Amino acid replacements in a nanobody designed against a DUF1934 protein

The target was a DUF1934 domain-containing protein from Lachnospiraceae.

Target sequence: MKVKMTMHTRQKYDGDLDSFVLEHSGVLMQRGEQFLLSYFQEGVHHGMKLYPTEGRLEIIRNWKEEEKLLYEGGVRWKVDYETEVGVLPLEFDTAEVDFRNVDFSRGQGEIRLYYTLFQFGQKVAETELSIAISPYSE

Starting nanobody, numbered sequentially along the chain: EVKLVESGGGLVQPGGSLRLSCAASGSTSIPDLMGWYRQTPGKQRDLVADILFNGDTYYGDSVKGRFTISRDNTKNTVYLQMNSLKPEDTAVYYCYGLLVFEGDYWGQGTQVTVSS

Folding the sequences together gives this model.
Amino acid sequence: MKVKMTMHTRQKYDGDLDSFVLEHSGVLMQRGEQFLLSYFQEGVHHGMKLYPTEGRLEIIRNWKEEEKLLYEGGVRWKVDYETEVGVLPLEFDTAEVDFRNVDFSRGQGEIRLYYTLFQFGQKVAETELSIAISPYSE
Amino acid sequence: EVKLVESGGGLVQPGGSLRLSCAASGSTSIPDLMGWYRQTPGKQRDLVADILFNGDTYYGDSVKGRFTISRDNTKNTVYLQMNSLKPEDTAVYYCYGLLVFEGDYWGQGTQVTVSS
Repeated sequence: MKVKMTMHTRQKYDGDLDSFVLEHSGVLMQRGEQFLLSYFQEGVHHGMKLYPTEGRLEIIRNWKEEEKLLYEGGVRWKVDYETEVGVLPLEFDTAEVDFRNVDFSRGQGEIRLYYTLFQFGQKVAETELSIAISPYSE
Repeated sequence: EVKLVESGGGLVQPGGSLRLSCAASGSTSIPDLMGWYRQTPGKQRDLVADILFNGDTYYGDSVKGRFTISRDNTKNTVYLQMNSLKPEDTAVYYCYGLLVFEGDYWGQGTQVTVSS
């Protein structure tokens, strides 16, 4: 089903607080107990796997498994992420993935991620990412 | 316009095998996901199997271990190998494709009949 997705990022970096919002359209589908959300961000395809019962979220740019971003409470995930200026070693130390008001079969729900981001082995931010999903009405 | 073309359905005896294929045409992009649903009269379409662009697969519980899905991204084609067929596998099988820019698409359906 077609959905709207609003991603609200709040980051704390060395005493500073940054906030920004991205809005996308996407296609949400159910795959057993898993949900898939396919969308474009800045012209680049992204796939999202949603595991509400396990409290896990995965984001896979271009479905390249080696670039998978995995978020799950108590998990530290390392990934080498390709950028225009070379490979960026990322690490996500996730405190919580919270699925709220979930009715993804109706295209509705919210996910909140709480994690610490590392680049080149150095802490760069404490991040809260809120993802709100709602039906796309025509 | 995206078009999904199915083939390989038919009549087979219990314990037999069939291979379905579905080709996507008219798209400038490779489908994110291709798969198969099936429908019996008076029921909703049930997900049989799907496969992502990266080869990640899903199978419905009733077909796991008997059916194998595969895809050829160079031909935008998905295949469903159906082994150890049972009478309860009798249905119309629909190809499904998910293309982010164009949306989701359905084939016309192909009949699979498993009977003595």

All structures and binding effects described here were computed, and only experiments could confirm them.

For the D50T mutant, the predicted affinity declined sharply, and the starting design remained the template, the best design so far. In CDR2 of the nanobody, D50 had lain against target R31 and formed a salt bridge with it. Threonine cannot supply that negative charge, which may explain why no reliable bound structure was obtained.

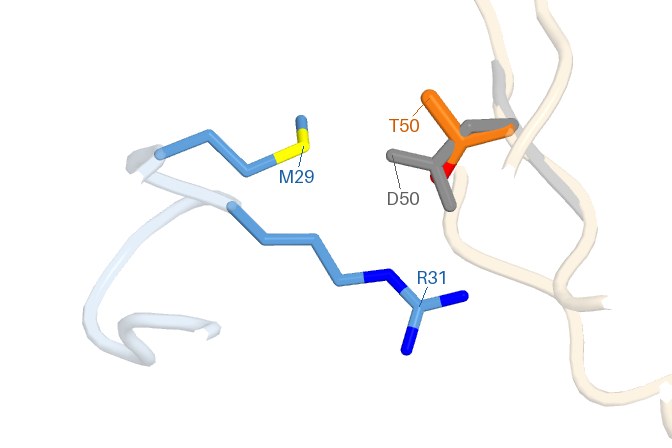
D50T, overlaid on the earlier design's pose near target M29 and R31, with the old side chain in gray, the new one in orange and target residues in blue. The close-ups each come from a single predicted structure, whose polar contacts are dashed; the description keeps to bonds found in a majority of the models.

N54D, L99D and V100A together made the nanobody a tighter predicted binder than the template. In CDR2, N54 had touched target W63 and hydrogen-bonded to its backbone, whereas D54 formed a salt bridge with target K49, at the price of sitting near the negative E65. In CDR3, L99 had made no lasting contact, and D99 only grazed target V27 and S38. A100 lost valine's contact with target H45, kept those with S38, Y39 and F40, and added a backbone hydrogen bond to S38. Nanobody D104 also settled against target V27. This comparison could not divide the credit, and all three replacements entered the template.

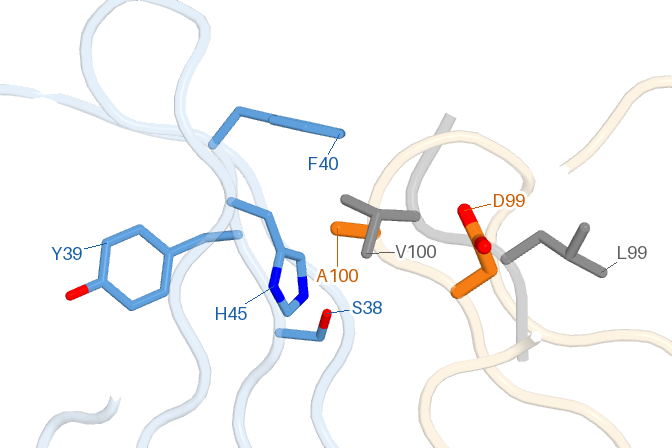
V100A and L99D, with target S38, Y39, F40 and H45.

With D32M and L98Y present, the modelled hold on the target loosened greatly, and neither was kept. D32 in CDR1 had hydrogen-bonded to target S38, H45 and W63, while L98 in CDR3 had rested on target V27 and M29. The mutant could not be placed with confidence. Methionine may have broken the polar network, tyrosine may have crowded the hydrophobic patch, or both.

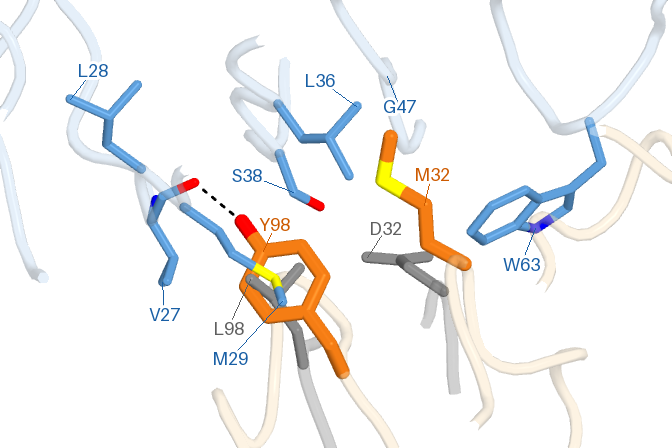
L98Y and D32M, with target residues including V27, M29, S38 and W63.

When A100V was introduced, the predicted complex was about as tight as before, so the template retained alanine. The restored valine covered target S38, Y39 and F40, although the backbone hydrogen bond to S38 disappeared, as did the contact between nanobody D104 and target V27. Either small hydrophobic residue appeared to serve, suggesting that the earlier gain owed more to N54D, L99D or the pair.

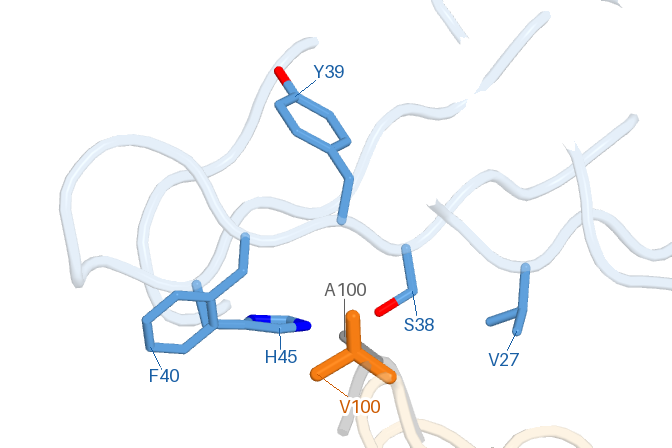
A100V, with target V27, S38, Y39, F40 and H45.

F53S and D56E, both in CDR2, were predicted to make the nanobody stick much less tightly, and were discarded. F53 had leaned on the ring of target W63, which the small serine scarcely reached. E56 preserved the salt bridges to target R31 and K49 but lost the backbone hydrogen bond that D56 made with R31. Keeping the charges paired was thus insufficient, and the aromatic contact, the geometry of the shorter acid, or both probably mattered.

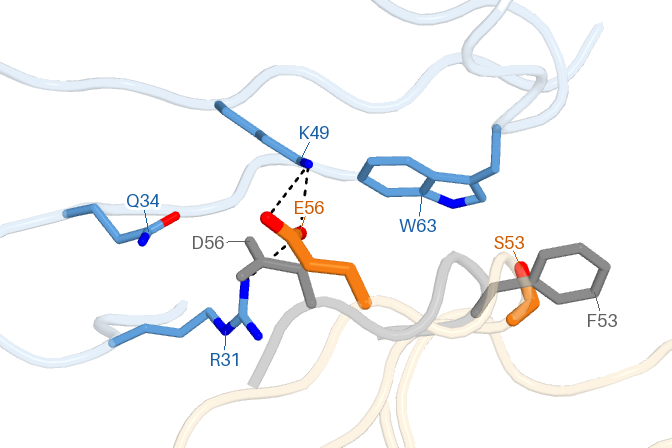
D56E and F53S, with target R31, Q34, K49 and W63.

After L52F, the nanobody showed a large loss in computed affinity, and the template stood. L52 in CDR2 had nestled against target R31, L36 and W63, whereas phenylalanine met L36 and K49. Neighbouring contacts changed too: nanobody F53 reached target H45 and G47, while framework L47 parted from target R31 and nanobody D104 from target V27. The rigid ring seemed to rearrange a site that leucine had fitted.

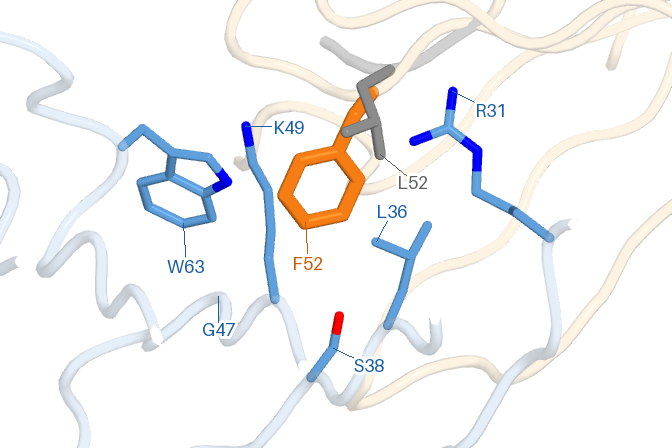
L52F, with target residues including R31, L36, K49 and W63.

For the L52Y mutant, the predicted affinity held roughly steady, and leucine stayed in the template. Like phenylalanine, tyrosine touched target L36 and K49 and gave up R31 and W63, so neither ring size nor those losses alone explained the L52F result. Here, however, nanobody I30 reached target W63, nanobody F53 met target H45 and I60, and nanobody D54 no longer lay close to target E65. These adjustments may have offset the losses.

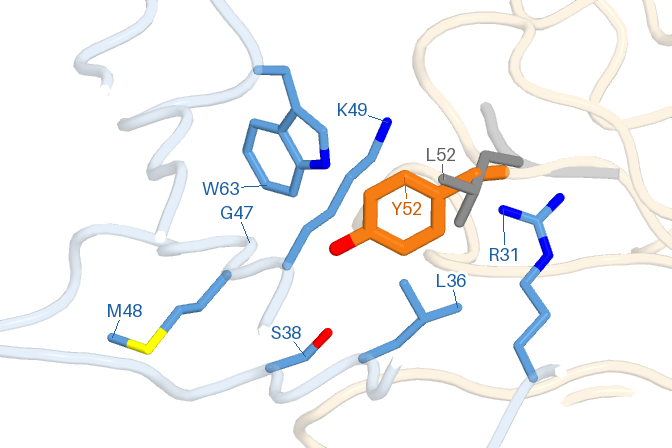
L52Y, with target residues including R31, L36, K49 and W63.

T57I made the nanobody a tighter binder in the calculations and joined the template. This CDR2 residue only brushed target R31, whether it was threonine or isoleucine, so the contacts did not explain the gain.

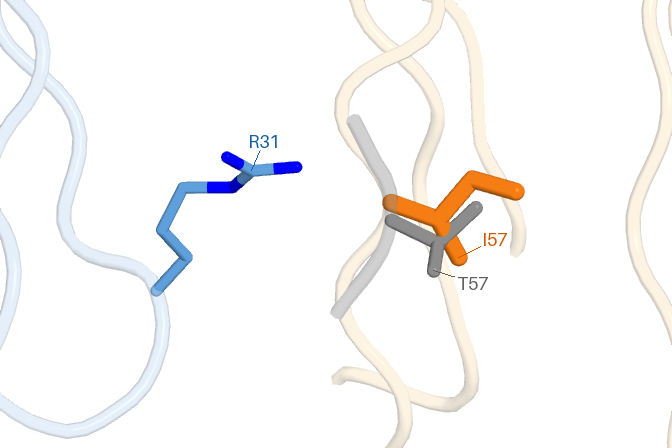
T57I, with target R31.

With D32M, D54I and D104V in place, the predicted grip weakened severely, and all three were dropped. Nanobody D32 had hydrogen-bonded to target S38, H45 and W63, nanobody D54 had paired with target K49, and D104 in CDR3 had skimmed target M1 and V27. Exchanging these acids for hydrophobic residues left no dependable model of the complex. D32M had now appeared in two such mutants, which cast suspicion on it without isolating it.

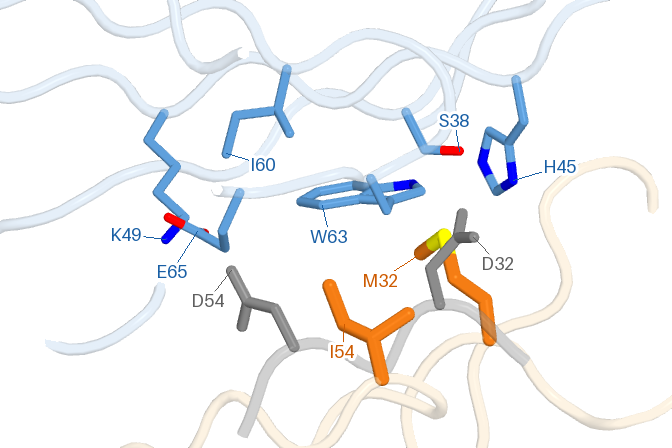
D32M and D54I, with target residues including S38, H45, K49, W63 and E65.

When D56Q was introduced, the computed complex was far weaker, and the template kept aspartate. D56 had formed salt bridges with both target R31 and K49, besides a backbone hydrogen bond to R31. With glutamine, the binding position became uncertain. An amide can hydrogen-bond but cannot balance two basic neighbours, so the missing charge was a likely cause.

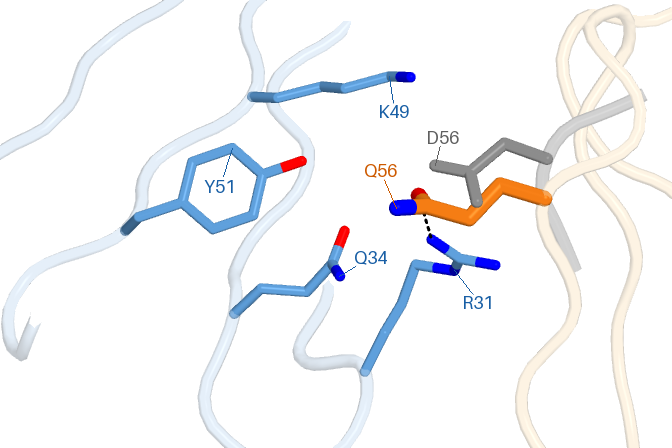
D56Q, with target R31, Q34, K49 and Y51.

Taken together, L52M, D99E and F101V made the modelled nanobody stick far less tightly, and none was adopted. M52 kept leucine's partners and added target K49, E99 remained marginal, and V101 in CDR3 still touched target F40. Nanobody L47 lost its packing with target R31, while nanobody D50 gained some. These modest changes did not readily account for the result, although valine presumably offered F40 less surface than an aromatic ring had.

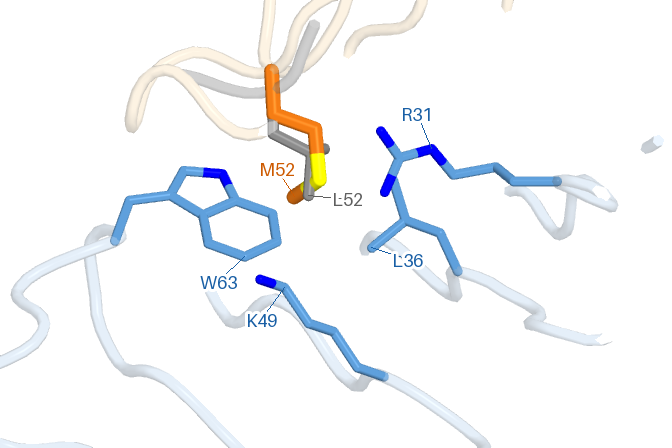
L52M, with target R31, L36, K49 and W63.

After D50E, D54E and L98F, the expected affinity fell far below that of the template, which was retained. The two aspartates had formed salt bridges with target R31 and K49, respectively, and the leucine had covered target V27 and M29. Each replacement preserved charge or hydrophobicity but enlarged the side chain, and no convincing bound arrangement emerged. At least one of these sites probably depended on length or shape.

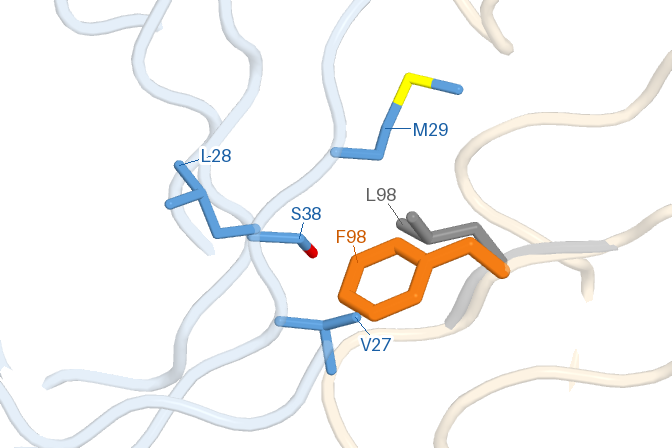
L98F, overlaid on the earlier design's pose, with target V27, L28, M29 and S38.

For the D32L mutant, the predicted affinity declined steeply, and the template was unchanged. Leucine still lay against target H45 and W63, but the hydrogen bonds to these residues and to S38 were gone. Nanobody L52 also lost touch with target L36 and W63. This single replacement, of similar shape but different polarity, suggested that the site needed hydrogen-bond acceptors, in agreement with both mutants containing D32M.

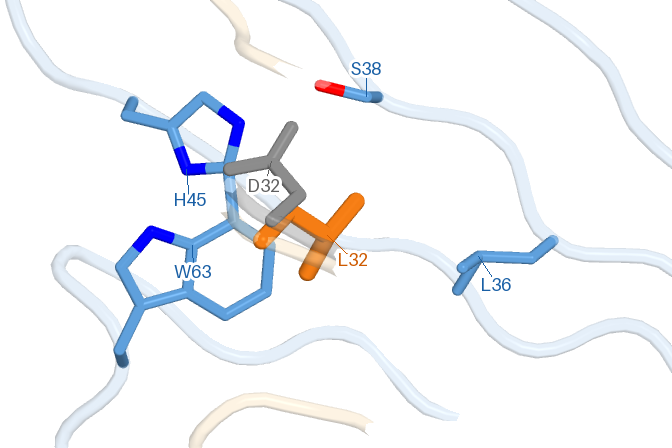
D32L, with target L36, S38, H45 and W63.

G55D and D104E yielded a tighter predicted binder, which became the template. Position 55 in CDR2 had no persistent target contact in either form. In CDR3, where D104 had only skimmed target M1 and V27, E104 hydrogen-bonded to the M1 backbone and rested against V27. The reach of one extra methylene group offered a plausible explanation, although a contribution from G55D could not be excluded.

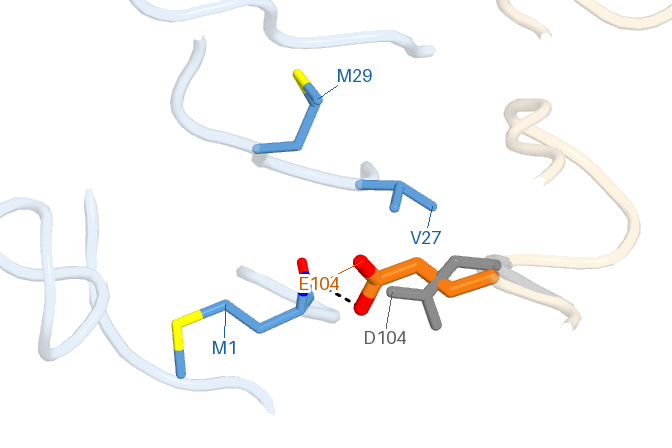
D104E, with target M1, V27 and M29.

With D54N, A100V and E104D present, the computed hold loosened, so these returns to the starting residues were not kept. N54 lacked the salt bridge to target K49, V100 touched target S25 and F40 but no longer S38 or Y39, and D104 lacked the hydrogen bond to target M1. The whole nanobody shifted, and its D32 lost contact with target W63. Since A100V alone had been tolerated in an earlier template, the other two replacements were the likelier causes.

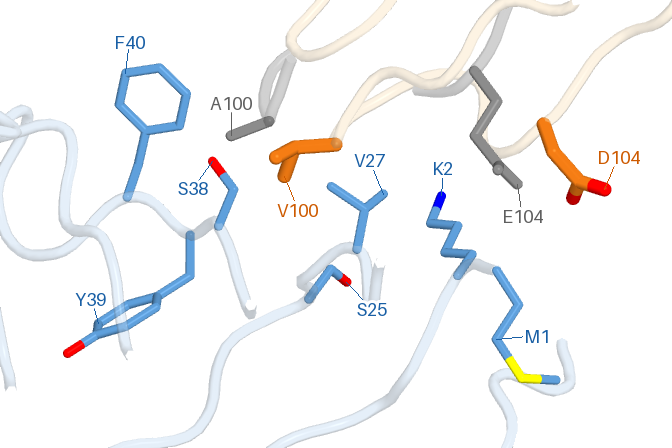
A100V and E104D, with target residues including M1, S25, V27, S38 and F40.

When S29F was introduced, the predicted strength of the complex was essentially no different, and the template kept serine. Neither residue at this CDR1 position engaged the target consistently, although nanobody Y96 gained a contact with target M29. The added ring apparently had no partner to bury itself against.

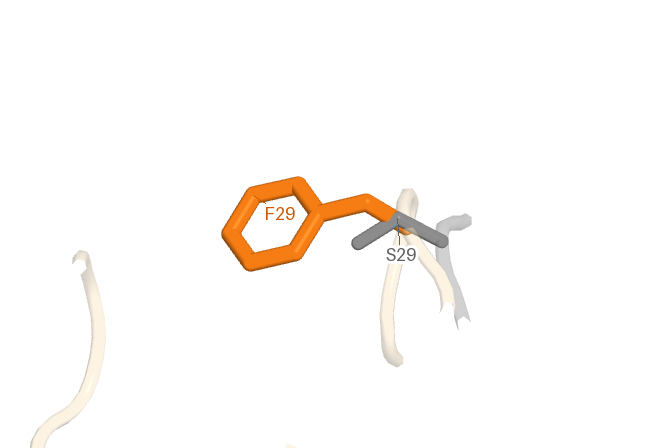
S29F, with no target residue near enough to be drawn.

E104P was predicted to make the nanobody stick less tightly, and was set aside. Proline only grazed target M1, losing glutamate's hydrogen bond to that backbone and its contact with target V27. New packing of nanobody L33 and D50 on target R31, and of nanobody Y37 on target M29, evidently did not compensate. The result supported the idea that a long polar side chain suited position 104.

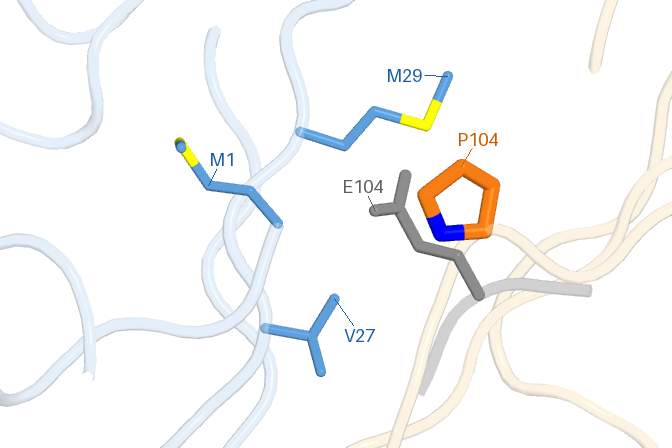
E104P, with target M1, V27 and M29.

After E102N, the computed affinity was about level with that of the template, which kept glutamate. Neither side chain at this CDR3 position made a stable target contact, so removing the charge probably cost the interface little.

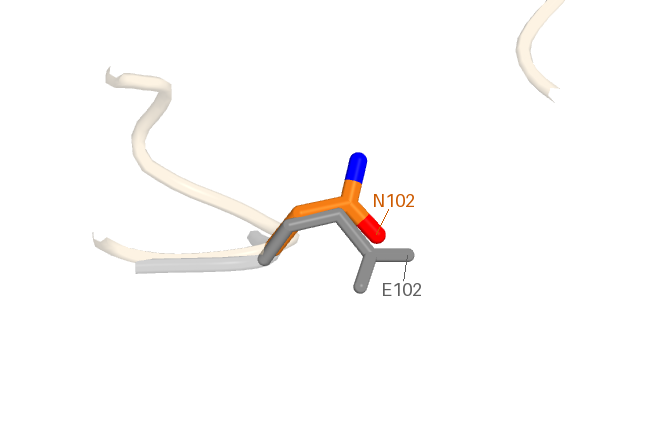
E102N, with no target residue near enough to be drawn.

The best design overall carried N54D, G55D, T57I, L99D, V100A and D104E. Its interface was modelled with confidence, and it was predicted to bind far better than the starting nanobody.

Final sequence: EVKLVESGGGLVQPGGSLRLSCAASGSTSIPDLMGWYRQTPGKQRDLVADILFDDDIYYGDSVKGRFTISRDNTKNTVYLQMNSLKPEDTAVYYCYGLDAFEGEYWGQGTQVTVSS

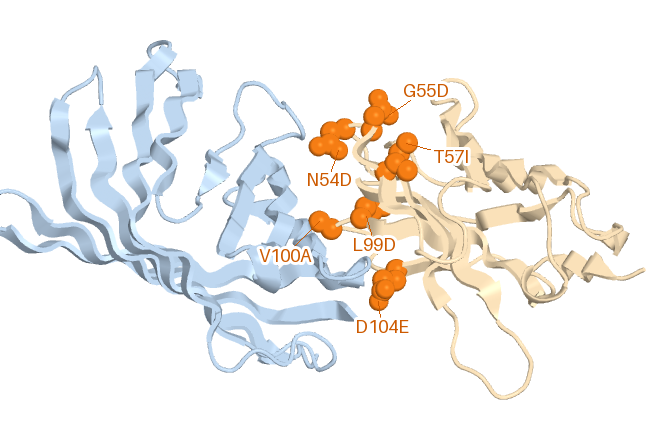
The whole final complex, with the target in pale blue, the nanobody in pale orange and the side chains that differ from the start as orange spheres.

The predictions favored short acidic side chains facing the target's basic pair, R31 and K49. Nanobody D50 and D56 had the clearest support, with D54 adding another salt bridge. They also favored aspartate at nanobody position 32, to hydrogen-bond with target S38, H45 and W63, and the longer glutamate at 104, to reach the backbone of target M1. Hydrophobic contacts completed the interface: leucine at nanobody position 52 against target R31, L36 and W63, phenylalanine at 53 against W63, leucine at 98 against V27 and M29, and a small residue at 100 and phenylalanine at 101 against F40. Positions 53, 98 and 101 were changed only alongside others, so their preferences were less certain. Isoleucine was preferred at 57 for no evident reason.

The models argued against neutralizing D50 or D56, making position 32 hydrophobic, enlarging positions 50, 54 and 98 together, placing proline at 104, or placing phenylalanine at 52, even though tyrosine was tolerated there. The replacements at 29 and 102, away from the interface, offered no predicted benefit.